Substitutions at the interface of a nanobody against a bacterial ferredoxin

The target is a ferredoxin from Bacteria candidate phyla, and the binder is a nanobody. Residues are numbered sequentially along each chain as shown.

Target: MDTEKIKIGKLMIDRNLCIGAASCIAVAPSTFELDPDNKAVLRRKAMPPTSDATARADLEDQGVDDEMLLLAAKSCPTQAIIVYDEEGKQIYP

Starting nanobody: QVQLVESGGGLVQAGGSLRLSCAASGSTSSIYFAGWYRQAPGKERELVAAILIFLDETYYADSVKGRFTISRDNAKNTVYLQMNSLKPEDTAVYYCAAFTLFPPRPYWGQGTQVTVSS

Predicted starting complex, target first:
């Protein structure tokens, strides 16, 4: 009973905290990219990338599951990626 | 500037073991994330295992859990991947990656080939 699978409801990126360290992109390249200001943004299905709160269903996620999204958030050295569960509760950081 | 050198790859029979090493040199004090990726022919590079240095946590892809172990020797600035119970599907080029804070950027090794024969 090491790890229970989590269910992510939405993600958000705090641009003020992001320093462009890019580990999130290496972890989840379908979901994260760098914008022209060297800030991580969320890639969305059929919509422009954003740092705004984005529902899990709207994220580009080919080859990426919720465990990998949480890893991407945990890898961020400034805790700029905020993770919420399906009930809207913040679960990371 | 960080340089990463992988070693320990080779040819091994299914069921065998290999230990990969990734030695880091240069300005290594701000490395916060290190890991192993692999890329098989015709496939995308995938994350195999990682160390979250600030959280002191490890991650493993589902396909390698229970068979592979990532570890770090701080004194040697080296990250290891112990690969046990190898399968032909583990055949790939294995890449070491390290991410620094100062400056914030990734570094990649040149890769080491692992070939698992049936």
């Amino acid at each position: 009973m090491d790890t229970e699978k989590i269910k992510i409801g939405k993600l958000m990126i705090d641009r003020n905290l992001c320093i462009g360290a890019a580990s999130c992109i290496a972890v989840a390249p379908s979901t994260f990219e760098l914008d022209p200001d060297n800030k991580a943004v969320l890639r969305r299905k059929a919509m422009p990338p954003t740092s705004d709160a984005t529902a899990r269903a709207d994220l580009e996620d080919q080859g990426v599951d919720d465990e990998m999204l949480l890893l991407a958030a945990k890898s961020c050295p400034t805790q700029a990626i905020i993770v919420y569960d399906e009930e809207g509760k913040q679960i990371y950081p | 500037q960080v340089q990463l050198v992988e070693s320990g790859g080779g040819l091994v029979q299914a069921g065998g073991s290999l230990r990969l090493s990734c030695a880091a040199s240069g300005s290594t004090s701000s490395i916060y994330f290190a890991g192993w990726y692999r890329q098989a022919p015709g496939k995308e590079r995938e994350l195999v295992a990682a160390i979250l240095i600030f959280l002191d946590e490890t991650y493993y892809a589902d396909s390698v859990k229970g068979r592979f172990t990532i570890s770090r020797d701080n004194a040697k600035n080296t990250v290891y991947l112990q690969m046990n119970s190898l399968k032909p599907e583990d055949t790939a080029v294995y890449y070491c990656a390290a991410f620094t804070l100062f400056p914030p950027r990734p570094y990649w090794g040149q890769g080491t080939q692992v070939t698992v024969s049936s």

The structures described here are computed models, and the statements about binding are likewise predictions, with no measured affinities behind them.

1. The first variant carries a single substitution, tyrosine in place of Phe99 in CDR3. In the template, here the starting design, Phe99 lies against the target's Ala22, Ser23 and Ala26. The variant is predicted to bind more weakly than the template, which therefore stays as it is. Tyr99 keeps all three of its predecessor's contacts, so the contact pattern does not account for the loss. A plausible reason is that the added hydroxyl sits poorly against a largely apolar patch where it finds no hydrogen-bonding partner.

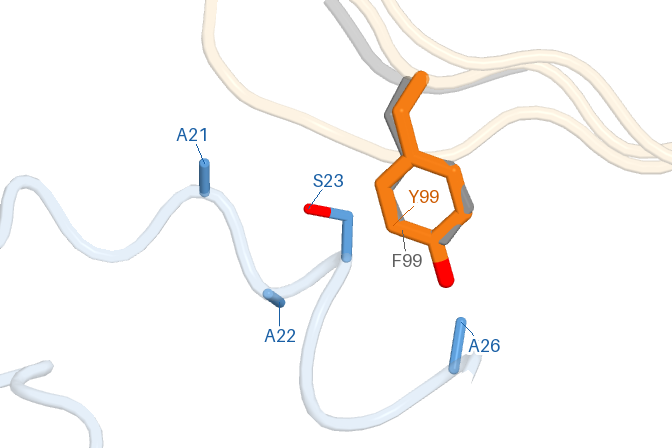
Close-up of tyrosine in place of the binder's Phe99, with the old side chain in gray, the new one in orange, and the target's Ala21, Ala22, Ser23 and Ala26 in blue. Dashes in these pictures mark polar contacts in a single prediction; the text goes by what most predictions agree on, which may be fewer bonds.

2. Two substitutions are made together: tyrosine in place of Leu55 in CDR2, and serine in place of Pro104 in CDR3. Leu55 rests against the target's Lys74, and Pro104 against its Ala21. This variant, too, is predicted to bind more weakly, and neither change is kept. Tyr55 gains a good deal on paper, touching Lys74 and Tyr92 of the target and hydrogen-bonding with Gln79 and Tyr92. Ser104, however, only grazes Ile19, Gly20 and Ala21. Elsewhere, the binder's Tyr32 loses its hydrogen bond to the backbone of Ala21, and Leu47 loses its contact with Val27. These losses may outweigh the new bonds, but the pair cannot be separated.

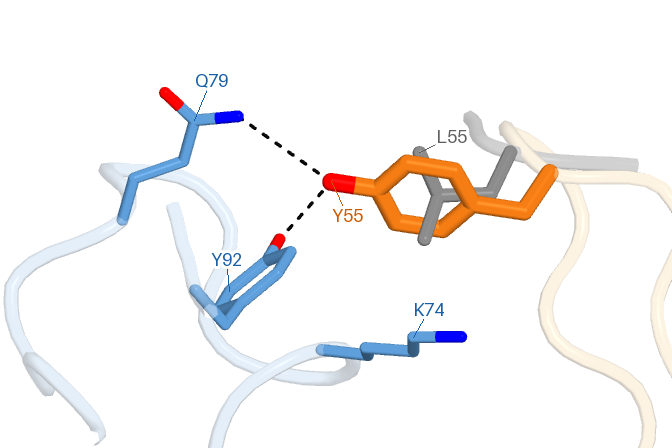
Close-up of tyrosine in place of the binder's Leu55, with the target's Lys74, Gln79 and Tyr92.

3. Threonine in place of Leu55 is combined with isoleucine in place of Phe99. As before, the old residues cover Lys74 in the one case and Ala22, Ser23 and Ala26 in the other. The prediction is again of weaker binding than the template, which is retained. Thr55 makes no lasting contact with the target, and Ile99 keeps only Ser23. The binder's Tyr32 shifts its attention from Ala21 and Ser23 to Ser75, while Phe33 picks up Leu71. Both new side chains are smaller than the old ones, and the surface they give up probably contributes to the result, in proportions that remain unknown.

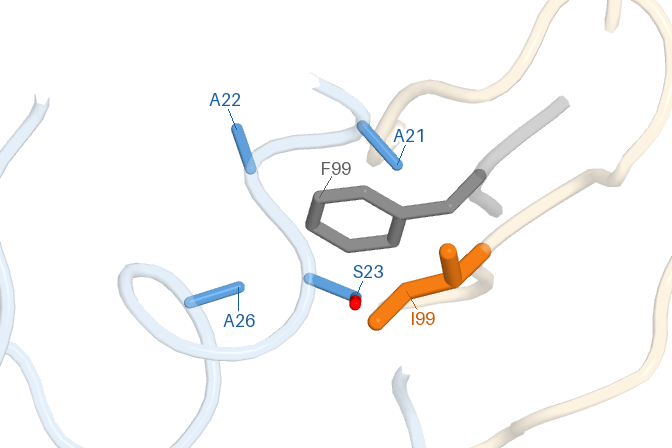
Close-up of isoleucine in place of the binder's Phe99, with the target's Ala21, Ala22, Ser23 and Ala26.

4. Phenylalanine in place of Tyr32, in CDR1, removes one hydroxyl. Tyr32 hydrogen-bonds to Ser23 and to the backbone of Ala21, and its ring lies against Ala21, Ser23 and Pro77 of the target. Predicted binding is about the same as the template's, and the substitution is not carried forward. Phe32 loses both hydrogen bonds but keeps all three ring contacts, and the binder's Pro104 now also reaches Ile19. The inference is that the aromatic ring matters more here than the hydroxyl.

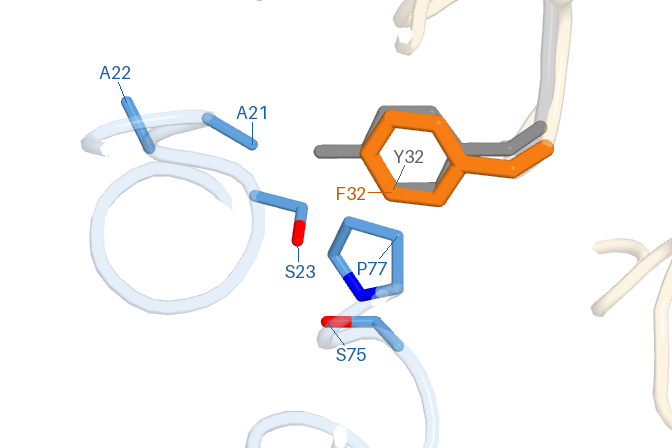
Close-up of phenylalanine in place of the binder's Tyr32, with the target's Ala21, Ala22, Ser23, Ser75 and Pro77.

5. Histidine in place of Tyr32 is paired with glutamate in place of Tyr59 in CDR2. Tyr32 has the contacts just described, and Tyr59 covers the target's Glu67 and Leu71. The pair is predicted to bind more weakly than the template, which is unchanged. His32 hydrogen-bonds to the backbone of Ser75 and still touches Pro77, but leaves Ala21 and Ser23. Glu59 retains only Leu71. Besides the loss of aromatic surface at position 59, a negative charge close to the target's Glu67 is likely to be unwelcome, though the share of each substitution is not resolved.

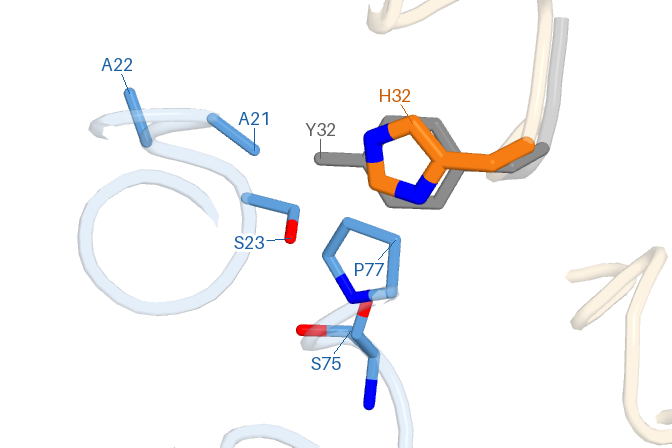
Close-up of histidine in place of the binder's Tyr32, with the target's Ala21, Ala22, Ser23, Ser75 and Pro77.

6. Phenylalanine in place of Tyr32 returns, now together with glycine in place of Pro106 in CDR3. Tyr32 has its two hydrogen bonds and its ring contacts, whereas Pro106 has no steady contact with the target. This variant is predicted to bind more tightly, and both substitutions pass into the template. Phe32 again covers Ala21, Ser23 and Pro77, Gly106 just meets Ala21, and Pro104 adds Ile19, while Leu47 loses Val27. Since Phe32 alone leaves the prediction about level, the gain seems to need Gly106, either by itself or in combination. The small contact changes do not explain why.

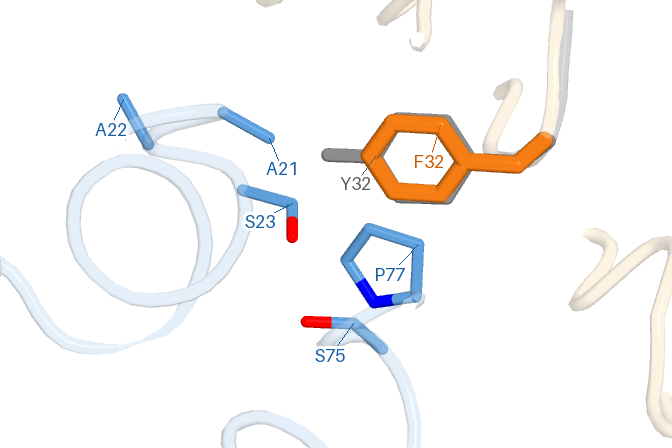
Close-up of phenylalanine in place of the binder's Tyr32, in the variant that also carries Gly106, with the target's Ala21, Ala22, Ser23, Ser75 and Pro77.

7. Isoleucine takes the place of Thr100 in CDR3, where the threonine makes only marginal contact with the target's Ala21. The variant is predicted to bind more tightly than the template, and Ile100 is carried forward alongside Phe32 and Gly106. The new side chain has no steady contact with the target at all, so the improvement is not explained by the interface. An effect within the binder's own loop is possible, but the contacts do not show one.

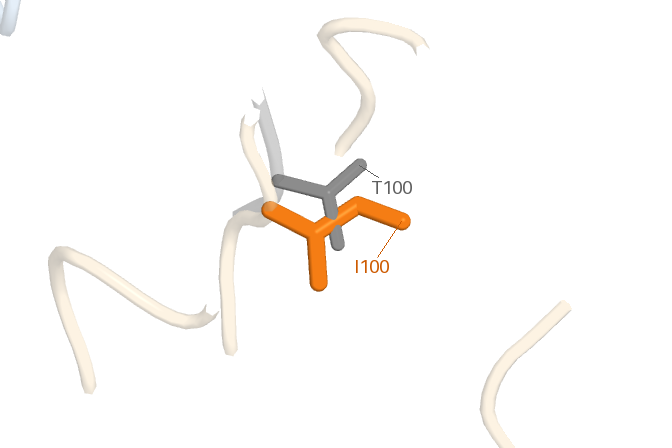
Close-up of isoleucine in place of the binder's Thr100, where no target residue is close enough to be drawn.

8. Tyrosine in place of Phe33, in CDR1, is combined with arginine in place of Tyr59. In the current template Phe33 lies against the target's Val27 and Ser75, and Tyr59 against Glu67, Met68 and Leu71. The variant is predicted to bind much more weakly, and the template stands. The model does not place this binder reliably on the target, so no new contacts can be read for either residue. Arginine might have been expected to suit the acidic Glu67, yet any such attraction evidently does not rescue the pair in the prediction.

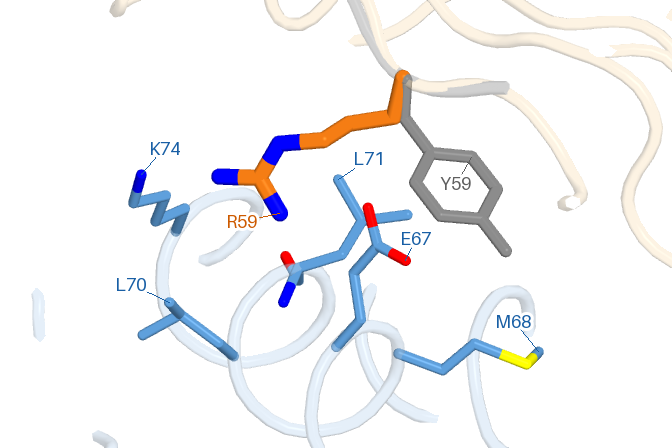
Close-up of arginine in place of the binder's Tyr59, with the variant laid onto the earlier design's pose and the target's Glu67, Met68, Leu70, Leu71 and Lys74.

9. Glutamine in place of Leu52, in CDR2, accompanies tyrosine in place of Phe99. Leu52 rests against the target's Leu71, Lys74 and Ser75, and Phe99 against Ala22, Ser23 and Ala26. Much weaker binding than the template's is predicted, and neither substitution is kept. Gln52 hydrogen-bonds to the backbone of Lys74 and still touches that residue, but it gives up Leu71 and Ser75. Tyr99 holds the same contacts as phenylalanine, and the binder's Glu57 leans more closely on Lys74. A polar side chain probably replaces leucine poorly beside Leu71, although Tyr99 may also contribute.

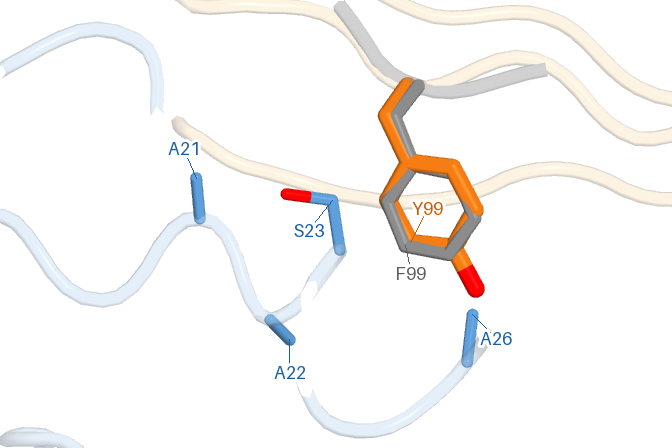
Close-up of tyrosine in place of the binder's Phe99, in the variant that also carries Gln52, with the target's Ala21, Ala22, Ser23 and Ala26.

10. Here proline stands in place of Leu55, and arginine in place of Leu101 in CDR3. Leu55 touches the target's Lys74, and Leu101 its Pro77. The double variant is predicted to bind much more weakly, leaving the template unaltered. Pro55 loses Lys74. Arg101 keeps Pro77 and adds a hydrogen bond to its backbone, while Phe32 gains Ser75 and Glu57 gains a closer contact with Lys74. The added contacts do not bring a predicted benefit. A charged side chain against apolar Pro77 may be costly, but the effect of Pro55 is mixed in.

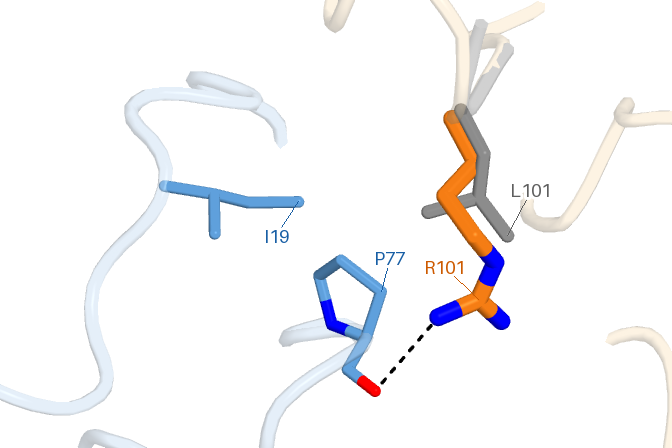
Close-up of arginine in place of the binder's Leu101, with the target's Ile19 and Pro77.

11. Isoleucine in place of Thr58, in CDR2, alters a residue that has no steady contact with the target. Predicted binding is about the same, and threonine remains in the template. Ile58 makes no steady contact either, which fits the absence of a clear effect.

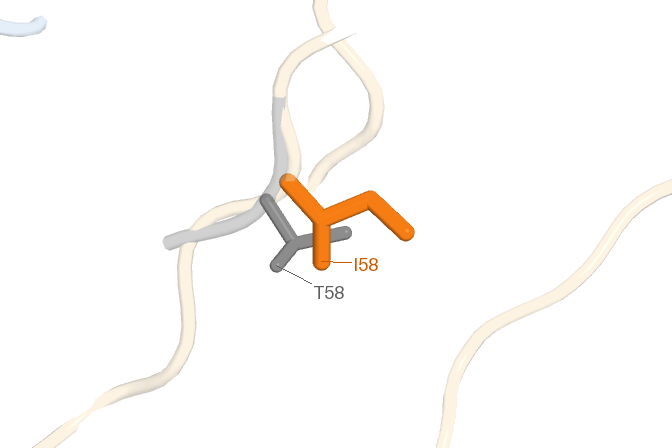
Close-up of isoleucine in place of the binder's Thr58, where no target residue is close enough to be drawn.

12. Histidine now replaces Phe32 on its own. The phenylalanine covers the target's Ala21, Ser23 and Pro77. The variant is predicted to bind more weakly than the template, which keeps Phe32. His32 hydrogen-bonds to the backbone of Ser75 and holds on to Pro77, but abandons Ala21 and Ser23, and Phe33 moves onto Ser23. Histidine is aromatic but smaller and more polar, so it probably covers this patch less well, and its new hydrogen bond does not appear to compensate.

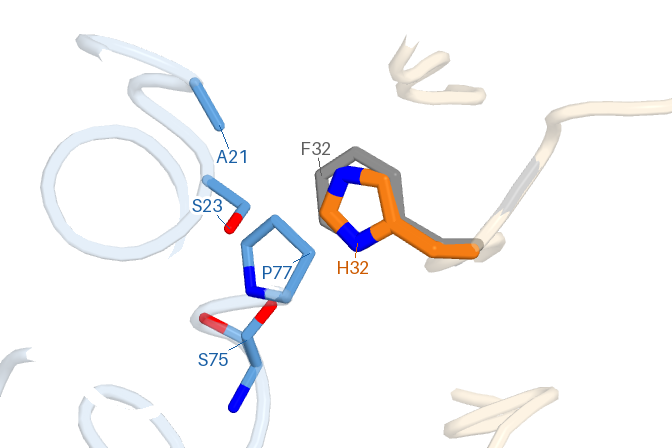
Close-up of histidine in place of the binder's Phe32, with the target's Ala21, Ser23, Ser75 and Pro77.

13. Arginine is introduced twice, in place of Leu55 and in place of Tyr59. Leu55 contacts the target's Lys74, and Tyr59 contacts Glu67, Met68 and Leu71. Binding is predicted to be much weaker than the template's, and the substitutions are dropped. The binder also settles in a different pose, in which Arg55 hydrogen-bonds to Asn38 and to the backbone of Gly20, and Arg59 to the backbone of Ile19. One likely factor is that Arg55 would bring a positive charge towards Lys74 in the original pose, but the two arginines cannot be judged separately.

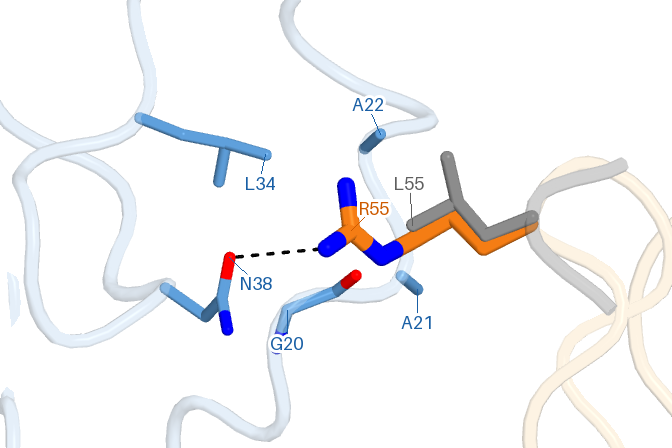
Close-up of arginine in place of the binder's Leu55, with the old binder laid onto the new pose and the target's Gly20, Ala21, Ala22, Leu34 and Asn38.

14. Isoleucine in place of Phe32 exchanges an aromatic side chain for an aliphatic one, at the position that covers the target's Ala21, Ser23 and Pro77. This single substitution is predicted to bind much more weakly, and Phe32 is retained. The modelled placement is too uncertain for new contacts to be described. Isoleucine is apolar as well, so the likely shortfall is the missing aromatic ring rather than any added polarity.

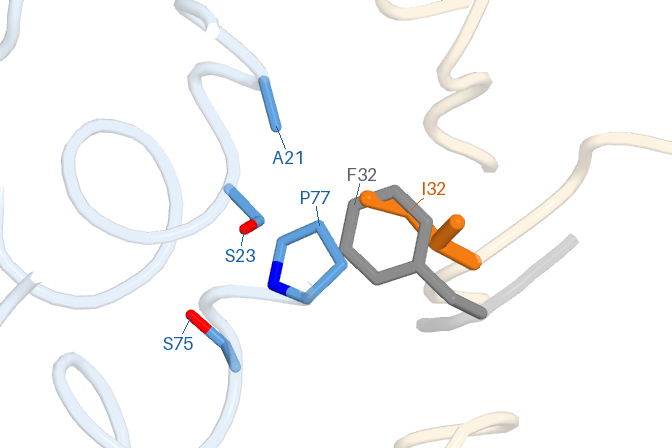
Close-up of isoleucine in place of the binder's Phe32, with the target's Ala21, Ser23, Ser75 and Pro77.

15. Glutamine in place of Leu55 is tested alone. The leucine rests against the target's Lys74 and has no other contact. The variant is predicted to bind more tightly than the template, so Gln55 is carried forward with Phe32, Ile100 and Gly106. Gln55 gives up the leucine's contact and instead hydrogen-bonds to the backbone of Lys74. That bond, which none of the earlier replacements at this position makes, is a reasonable explanation for the gain.

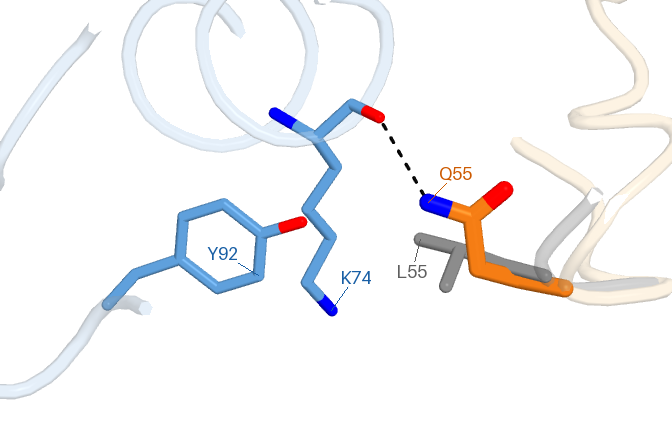
Close-up of glutamine in place of the binder's Leu55, with the target's Lys74 and Tyr92.

16. Glutamine in place of Leu52 is now examined without a companion. Leu52 still lies against the target's Leu71, Lys74 and Ser75. The variant is predicted to bind much more weakly than the template, in which leucine stays. Gln52 hydrogen-bonds to the backbone of Lys74 but gives up all the leucine's packing, and Gln55 loses its own bond to that backbone. Phe33 reaches Leu71 in partial exchange. The result supports the inference that an apolar side chain is needed beside Leu71.

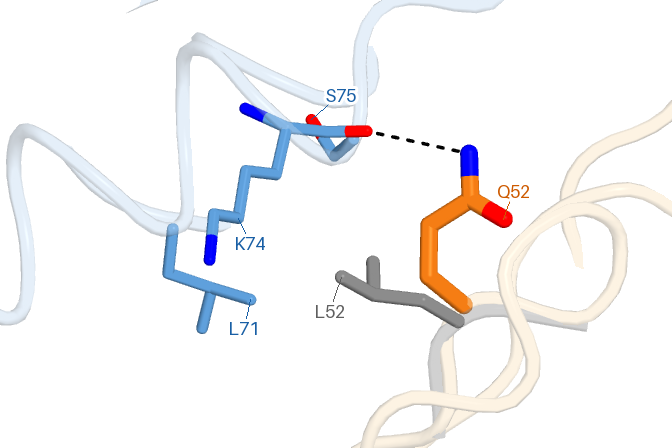
Close-up of glutamine in place of the binder's Leu52, with the target's Leu71, Lys74 and Ser75.

17. Leucine in place of Tyr59 keeps the position apolar but removes the aromatic ring, which covers the target's Glu67, Met68 and Leu71. Much weaker binding is predicted, and Tyr59 stays in the template. Leu59 holds Met68 and Leu71 and gains Val27, but loses Glu67. Gln55 also touches Lys74, and the binder's Asp62 is no longer crowded by the like charge of Glu67. None of this offsets the change in the prediction, which suggests that the larger aromatic side chain is important here.

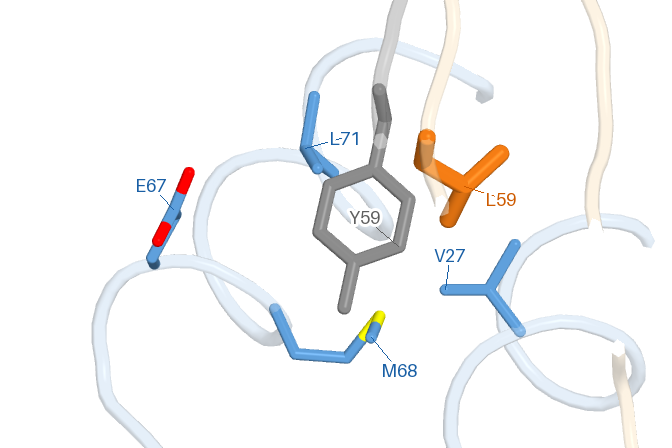
Close-up of leucine in place of the binder's Tyr59, with the target's Val27, Glu67, Met68 and Leu71.

18. Arginine in place of Leu101 is made on its own, at the position resting against the target's Pro77. The variant is predicted to bind more weakly, and leucine is kept. Arg101 still lies against Pro77, and the binder's Lys65 gains a salt bridge with Glu4. The likely cost is again that of placing a charge where an uncharged, apolar side chain suits the proline.

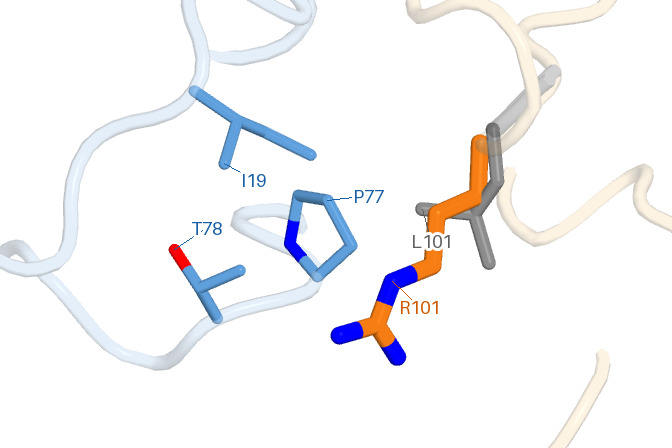
Close-up of arginine in place of the binder's Leu101, with the target's Ile19, Pro77 and Thr78.

The best design overall is the variant with Gln55, which also carries Phe32, Ile100 and Gly106. It is predicted to bind much more tightly than the starting design, and its interface is modelled with confidence.

Final nanobody: QVQLVESGGGLVQAGGSLRLSCAASGSTSSIFFAGWYRQAPGKERELVAAILIFQDETYYADSVKGRFTISRDNAKNTVYLQMNSLKPEDTAVYYCAAFILFPPRGYWGQGTQVTVSS

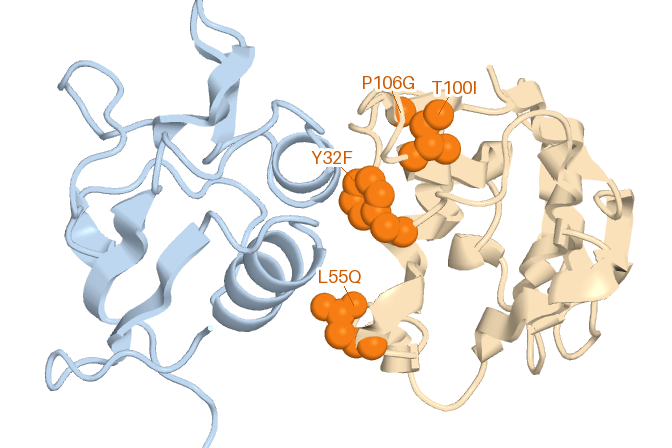
The whole final complex, with the target in pale blue, the binder in pale orange, and the side chains that differ from the starting design as orange spheres.

Taken together, the predictions favor a binder that covers this ferredoxin with apolar and aromatic side chains and adds polar groups only where they find a partner. Position 32 calls for a large aromatic ring over the target's Ala21, Ser23 and Pro77: phenylalanine and tyrosine are about equal, whereas histidine and isoleucine are disfavored. Position 59 wants tyrosine over Glu67, Met68 and Leu71, since leucine alone is much worse, and glutamate and arginine fare badly in combinations. Position 52 needs leucine beside Leu71, and position 99 prefers phenylalanine to tyrosine against Ala22, Ser23 and Ala26. Leucine at position 101 suits Pro77 better than arginine does. Position 55 differs, favoring glutamine, which can hydrogen-bond to the backbone of Lys74. Ile100 helps for reasons the contacts leave open, and Gly106 is favored only alongside Phe32. The salt bridges from the binder's Glu57 to Lys74 and from Lys65 to Glu67 match the target's charges, but neither residue is varied here. What the predictions advise against is a charge or an unpaired polar group on the apolar patches, the loss of an aromatic ring at positions 32 and 59, and the assumption that a new hydrogen bond repays lost apolar contact.